# Swapping residues in a nanobody against ribosomal protein uL18

The target is large ribosomal subunit protein uL18.

Target sequence: MSTKSRESQRVARHRRVRKKVRGVPERPRLAVFRSLRHISAQVIDDVSGKTLCAVTTASKEFRAAHPDAGNVQAAAKAGELIGKRMKEAGISAVVFDRGGYLYHGRVKAFAEGAREAGIEF

Starting nanobody, numbered sequentially along the chain: QVQLVESGGGLVQPRGSLRLSCAASGFTLSGWFDSWYRQAPGKEREMVSTIIDEEGATNYSDSVKGRFTISRDNAKNTVYLHMNSLKPEDTAVYYCNAYRDGVQPWGQGTQVTVSS

Modelled complex:
Amino acid sequence: MSTKSRESQRVARHRRVRKKVRGVPERPRLAVFRSLRHISAQVIDDVSGKTLCAVTTASKEFRAAHPDAGNVQAAAKAGELIGKRMKEAGISAVVFDRGGYLYHGRVKAFAEGAREAGIEF
Amino acid sequence: QVQLVESGGGLVQPRGSLRLSCAASGFTLSGWFDSWYRQAPGKEREMVSTIIDEEGATNYSDSVKGRFTISRDNAKNTVYLHMNSLKPEDTAVYYCNAYRDGVQPWGQGTQVTVSS
């Protein structure tokens, strides 16, 4: 058995994970972007291409309330905030698009915050 | 009135370059997400690139990563998309969009055609 077969299977799993997730109006896409100091997210209806709501830890309002925006506590608060914004917009379920980031640290804290706010995914 | 106007599209040869501009009027592009989308005939609109205003962090779709560069000039209230190594698959109408605090204006689009 060649190592190429094992590597081919790993590559195929990566391609499936990286397949374009797609949001519809009834279950839009919660797309996450993470930079060194910040986490941001948009809730997107991929049919219309519209952003239905969003959050960024880089905004002036967020930084005023959470001066250290680069930690897991700030990410959890951003998740809670986008969850509240989604509920205010009538959205209770999303397809989570973690943008190729691993599910740990700030991305995990963000996702858990959104779930604590009542969002299913 | 809030308006975004795209310009800079045109016909270009494969492996060529173009720079698109998106000029804002009636509001300031210091918003949260300033984005380029594109829509090829018969296809859905797809994200190409986003610049996240507070830090200027950038995000690119996999299909354009390494070939396109998004930037913003706050003095000109304009977002740019510098497109290099263009392919026929990049043929589309390119739209800019700005999102902040529930407001999401769109431009009218500019056509980019890469000859095959």

All structures and effects described here are computed predictions about the binding interface, not measurements.

## Variant 1

Q: What do F33Y in CDR1 and I52D in CDR2 do to the starting template?

A: The pair is predicted to be strongly deleterious, so the template stays. Binder Phe33 originally rests on target strand residues Ser40, Ala41, Gln42 and Ala54, and binder Ile52 on the target's own Phe33. The variant cannot be placed reliably. Putting a charge against the target's aromatic ring may be costly, as may the added hydroxyl.

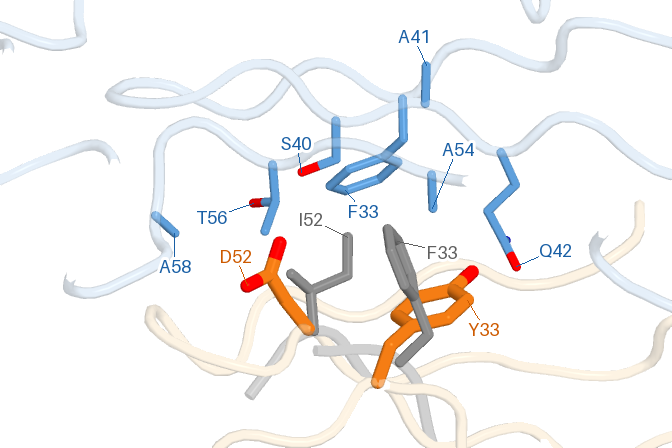
F33Y and I52D on the template's pose near target Phe33, Ser40 and Gln42, with old side chains gray, new ones orange and target residues blue. In every panel, a dashed line is a polar contact in that particular model; the discussion ignores those that don't recur across predictions.

## Variant 2

Q: How do I52L in CDR2 and Y99F in CDR3 fare?

A: They are predicted to be deleterious and are dropped. The template's Tyr99 lies along target Thr51, Cys53 and Ala54, hydrogen bonding to the Ala54 backbone. No dependable pose emerges, so either the missing hydroxyl or leucine's different branching beside target Phe33 could be responsible.

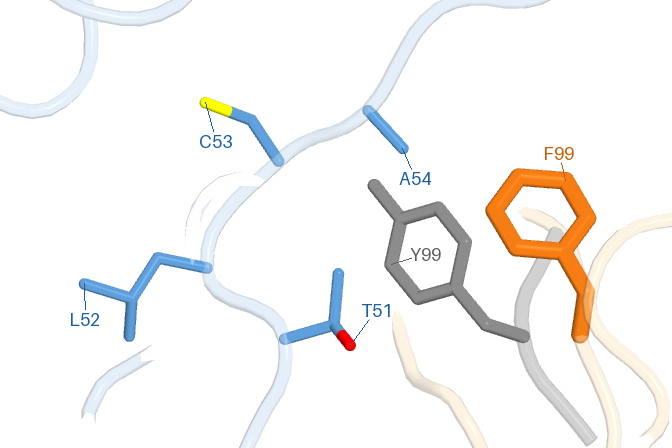
Y99F on the template's pose, beside target Thr51 to Ala54.

## Variant 3

Q: What happens with F33T, I52V, N59W and Q104H?

A: A strongly deleterious effect is predicted, and the template is unchanged. In the template, Ile52 and Asn59 both touch target Phe33, while Gln104 in CDR3 hydrogen bonds to the target's Thr51 backbone. The variant's placement is uncertain. Shrinking binder residues 33 and 52 plausibly removes packing surface, but four swaps share the blame.

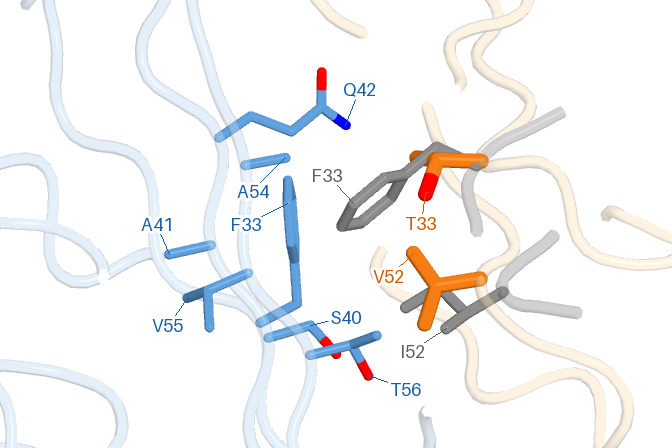
F33T and I52V near target Phe33, Ser40, Gln42 and Ala54.

## Variant 4

Q: What comes of G31F in CDR1 with I52Y in CDR2?

A: This pair is predicted to be beneficial and becomes the template. Tyr52 sits against target Phe33, as isoleucine did, and its broad ring may cover that surface better. Binder residue 31 makes no lasting contact before or after, although an indirect effect cannot be excluded.

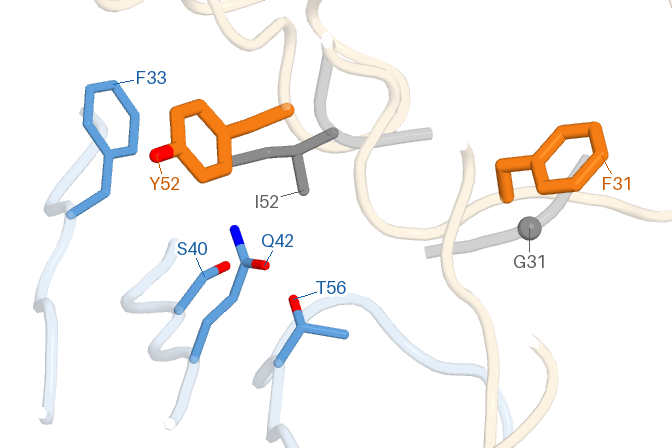
I52Y and G31F, with target Phe33, Ser40, Gln42 and Thr56.

## Variant 5

Q: What is the effect of F33L, E54H, T58V and Y99I?

A: The set is predicted to be strongly deleterious and is discarded. It replaces two binder rings that lie on the target's strands with aliphatic side chains, and removes the carboxylate of binder Glu54 that pairs with Arg63 on a target helix. Binder Thr58 only grazed target Phe33. With no reliable pose, the cause stays open.

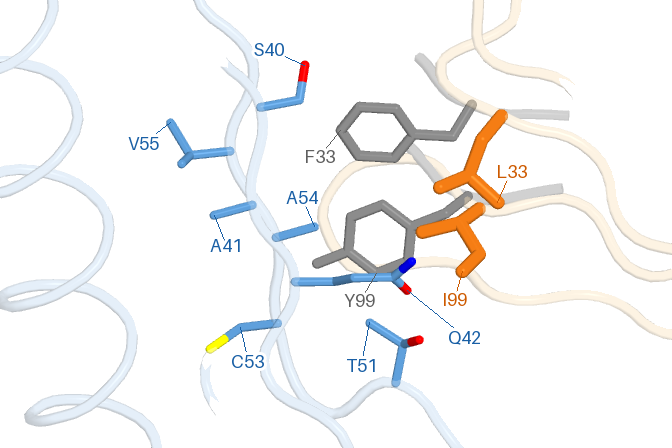
F33L and Y99I near target Ser40, Gln42, Thr51 and Ala54.

## Variant 6

Q: How does CDR2 respond to E54V, E55N, T58M and N59M?

A: The prediction is deleterious, so the template holds. The binder gives up two salt bridges, from Glu54 to target Arg63 and from Glu55 to target Arg37. Val54 and Met58 find no stable partner, Asn55 merely brushes target Ser35, Arg37 and His38, and Met59 keeps the contact with target Phe33. Binder Asp53 also loses a hydrogen bond to target Ser35. Removing acids near arginines is a likely cost.

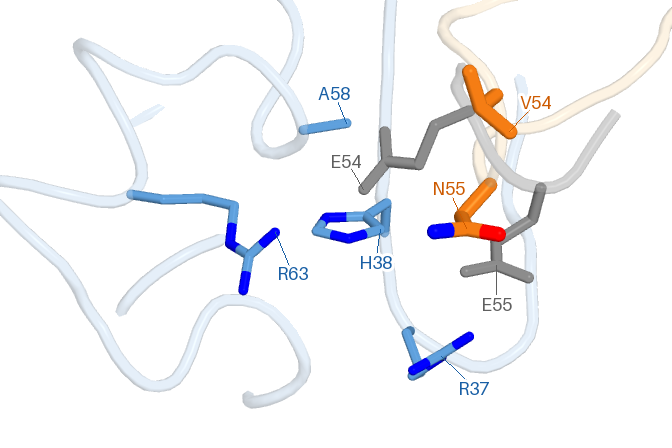
E55N and E54V near target Arg37, His38, Ala58 and Arg63.

## Variant 7

Q: Where do F31G, D34N, T58G and V103E lead?

A: They are predicted to be beneficial, and all four enter the template, returning binder residue 31 to glycine. None of the new residues touches the target consistently, but the pose shifts. Binder Thr50 now meets target Phe33 and hydrogen bonds to target Gln42, and binder Phe33 reaches target Thr56. Binder Trp32 leaves target Thr56 and Ser59, while binder Tyr52 moves off target Phe33. The gain seems indirect, and the contacts do not reveal which swap drives it.

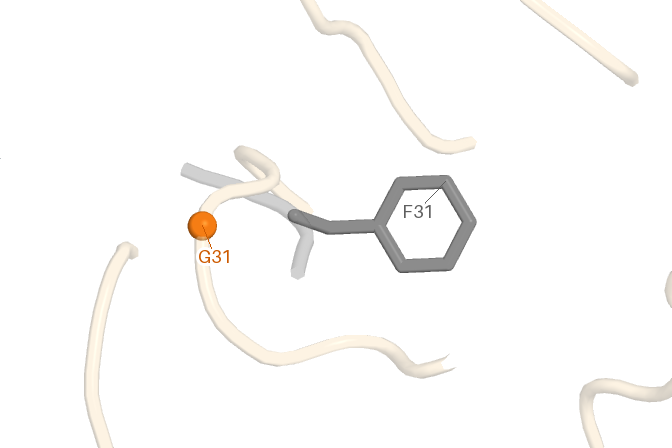
F31G, with no target residue close enough to draw.

## Variant 8

Q: What follows from Y52V and Y99N?

A: The predicted effect is strongly deleterious, and both tyrosines stay. In the template, Tyr52 now covers target Thr56 and Ala58, where a strand gives way to a loop, and Tyr99 still lines target Thr51, Cys53 and Ala54. The variant has no trustworthy pose, perhaps because the shorter side chains cannot span these patches.

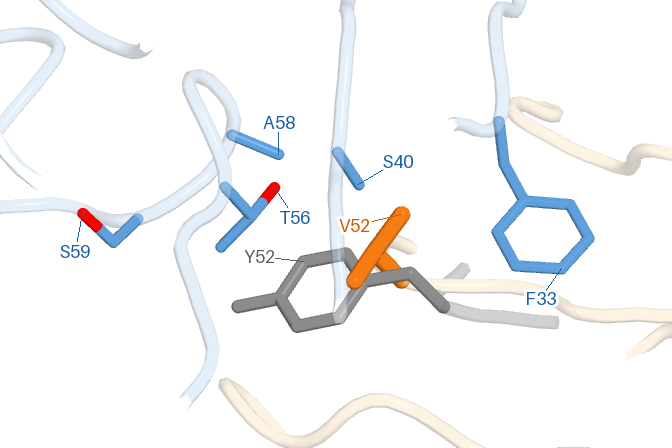
Y52V near target Phe33, Thr56, Ala58 and Ser59.

## Variant 9

Q: What about N59A in CDR2 with Y99R in CDR3?

A: Together they are predicted to be strongly deleterious and are not kept. Alanine trims the side chain that touches target Phe33, while arginine replaces a flat ring with a flexible, charged chain beside uncharged target Thr51, Cys53 and Ala54. Either could explain why the model finds no convincing placement.

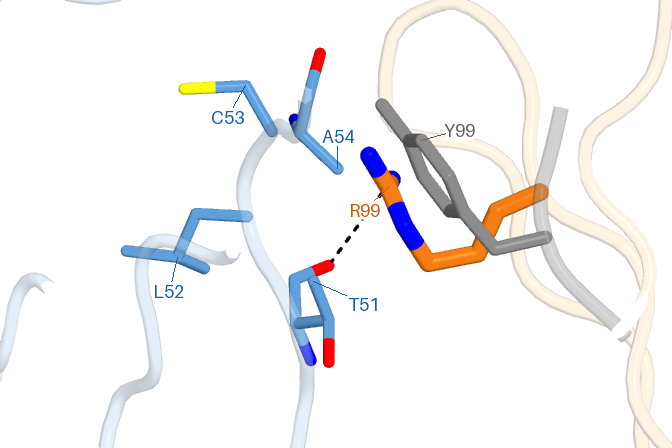
Y99R beside target Thr51, Leu52, Cys53 and Ala54.

## Variant 10

Q: What do the adjacent CDR2 swaps E55D and G56P do?

A: They are predicted to be beneficial and join the template. Binder Glu55 no longer had a steady partner, whereas Asp55 hydrogen bonds to Ser35 and rests against His38 in a target loop. Binder Glu54 also gains contact with target Ala58. Pro56 makes no persistent contact but may stiffen CDR2, helping to position the shorter acid.

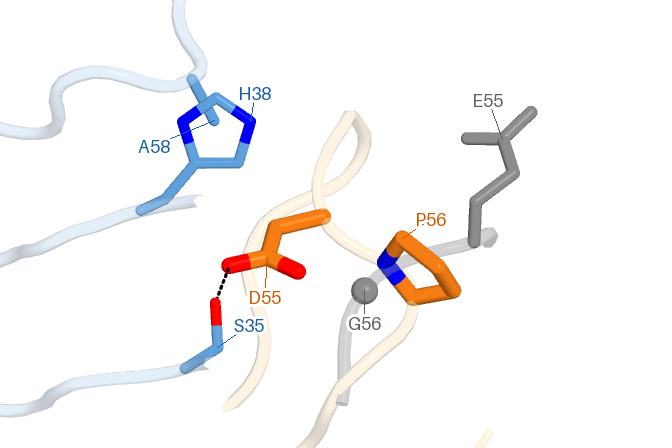
E55D and G56P near target Ser35, His38 and Ala58, with the old binder overlaid on the variant's pose.

## Variant 11

Q: How does the template take A57N and Y99S?

A: This combination is predicted to be strongly deleterious and is set aside. Binder Ala57 only skimmed target Ser35, but Tyr99 covered three strand residues and, in this template, hydrogen bonded to the target's Leu52 backbone. No reliable pose remains. Serine offers a hydroxyl without the ring's reach, a plausible loss, though Asn57 may contribute.

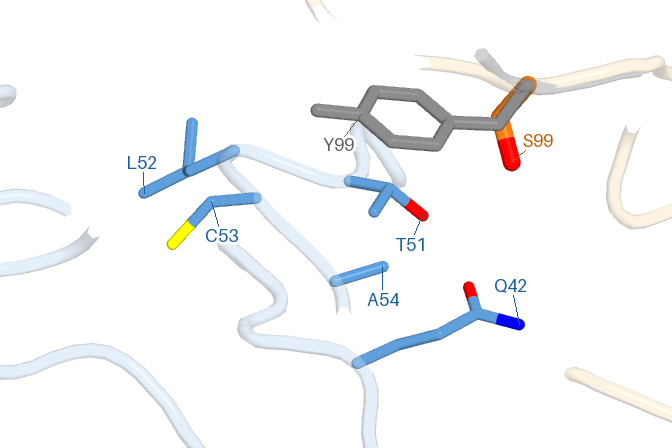
Y99S on the template's pose, near target Gln42 and Thr51 to Ala54.

## Variant 12

Q: What happens when Y52I and D55E restore two starting residues?

A: The result is predicted to be strongly deleterious, so the template stands. Binder Tyr52 spanned target Thr56, Ala58 and Ser59, but Ile52 touches target Phe33 instead. Binder Glu55 keeps the hydrogen bond to target Ser35 yet loses target His38. Binder Phe33 also trades target Thr56 for target Phe33. CDR2 appears to fit the target's loops less closely.

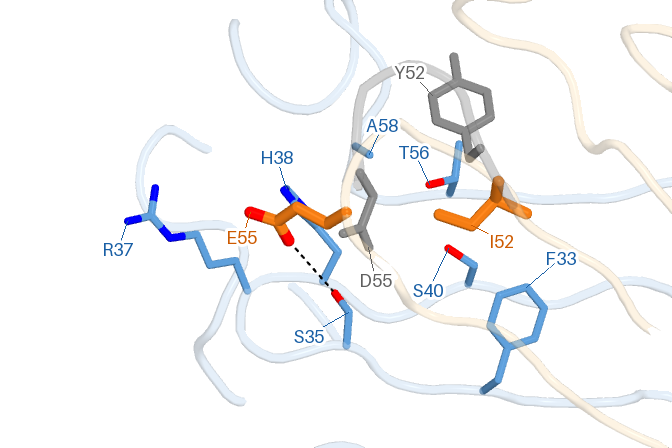
Y52I and D55E near target Phe33, Ser35, His38, Thr56 and Ala58.

## Variant 13

Q: And Y52I paired with Q104N in CDR3?

A: These swaps are predicted to be strongly deleterious, leaving the template as it is. The pose shifts, and of tyrosine's three target partners Ile52 retains only Thr56. Binder Asn104 preserves the hydrogen bond to the target's Thr51 backbone but leans on target Lys50 instead of Thr51. Framework Glu44 gains contact with target Arg22. Since the previous variant shares Y52I, losing the ring is the likelier cause.

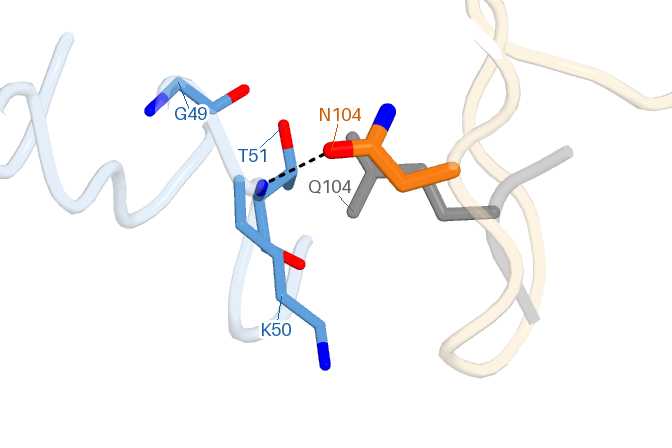
Q104N beside target Gly49, Lys50 and Thr51.

## Variant 14

Q: What results from T50P, Y52H, E54K and Y99R?

A: They are predicted to be strongly deleterious, and none is retained. Proline lacks the hydroxyl of binder Thr50, the residue that hydrogen bonds to target Gln42. Lysine puts a positive charge where binder Glu54 paired with target Arg63, and both contacting tyrosines are replaced. The pose is unresolved, so these remain possible causes only.

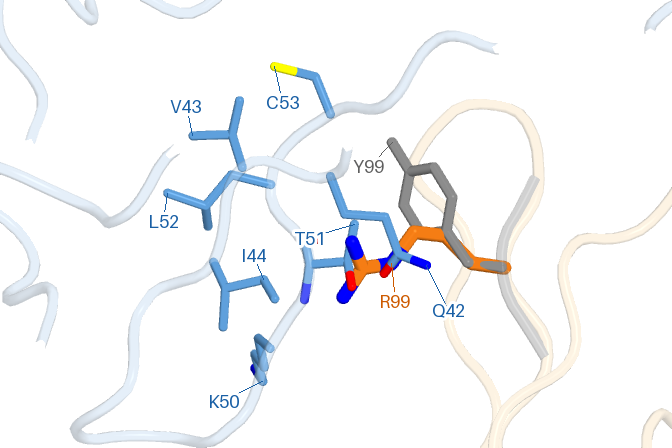
Y99R on the template's pose, near target Gln42, Ile44 and Lys50 to Cys53.

## Variant 15

Q: What do F33W in CDR1 and A57T in CDR2 bring?

A: A beneficial effect is predicted, and the pair is carried forward. Binder Trp33 keeps phenylalanine's contacts with target Ser40, Ala54 and Thr56 and adds target Phe33 and Gln42. Binder Thr57 settles against target Ser35, which alanine scarcely reached. Both larger side chains seem to fill available space, so neither gets sole credit.

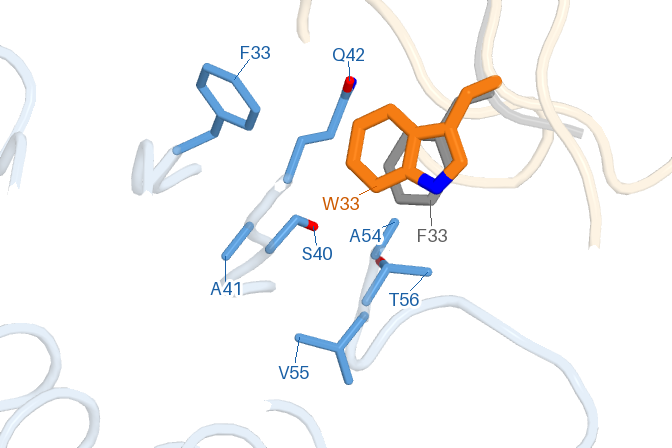
F33W among target Phe33, Ser40, Gln42, Ala54 and Thr56.

## Variant 16

Q: How do Y99Q and Q104L in CDR3 fare?

A: The swaps are predicted to be strongly deleterious and are not adopted. Glutamine lacks the ring that covers target Thr51, Cys53 and Ala54. Leucine removes the amide of binder Gln104, which sits against target Lys50 and Thr51 and hydrogen bonds to the latter's backbone. No credible pose is found, possibly because CDR3 loses its hold on this strand.

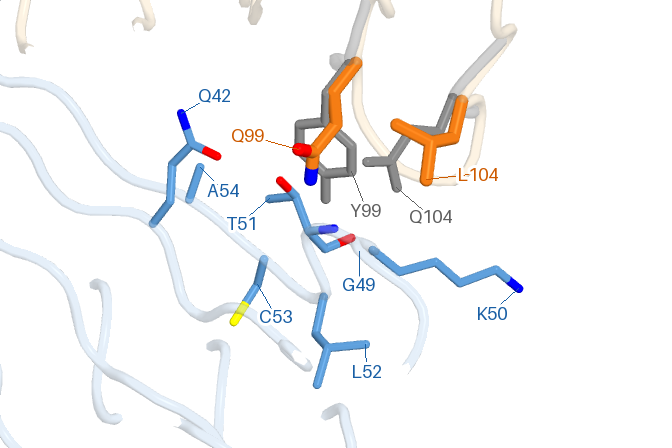
Y99Q and Q104L on the template's pose, along target Gly49 to Ala54.

## The resulting design

Variant 15 is the best overall, with a confidently modelled interface predicted to be far better than the starting one. It carries F33W, D34N, I52Y, E55D, G56P, A57T, T58G and V103E.

Final sequence: QVQLVESGGGLVQPRGSLRLSCAASGFTLSGWWNSWYRQAPGKEREMVSTIYDEDPTGNYSDSVKGRFTISRDNAKNTVYLHMNSLKPEDTAVYYCNAYRDGEQPWGQGTQVTVSS

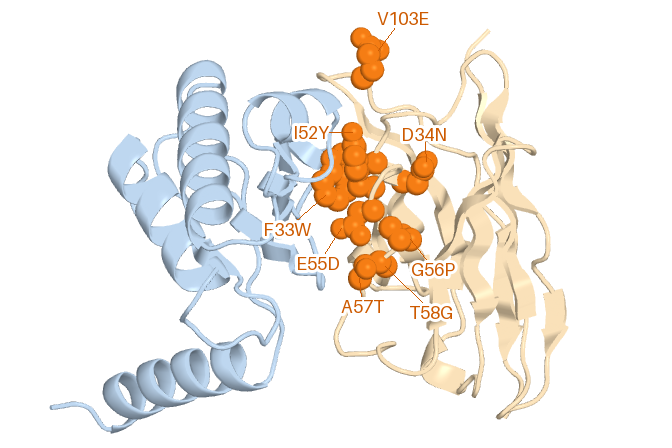
The whole final complex, with the target pale blue, the binder pale orange and side chains that differ from the start as orange spheres.

## What does uL18 want from a binder?

The predictions favor large aromatics across the target's strands and the adjoining loop: binder Trp33 over target Phe33, Ser40, Gln42, Ala54 and Thr56, Tyr52 over target Thr56, Ala58 and Ser59, and Tyr99 along target Thr51, Cys53 and Ala54.

Around them, the models favor polar partners. Binder Glu54 pairs with target Arg63, the short Asp55 and Thr57 meet target Ser35, Thr50 bonds to target Gln42, and Gln104 bonds to the target's Thr51 backbone. Binder Asn59 touches target Phe33, while framework Tyr37, Glu44 and Met47 engage target Gly49, Arg22 and Ile44, respectively.

Because swaps always came in groups, individual preferences are inferred. Still, the predictions argue against shrinking binder residues 33 and 52, removing the acid at 54, or replacing Tyr99, since every variant that does any of these fares worse.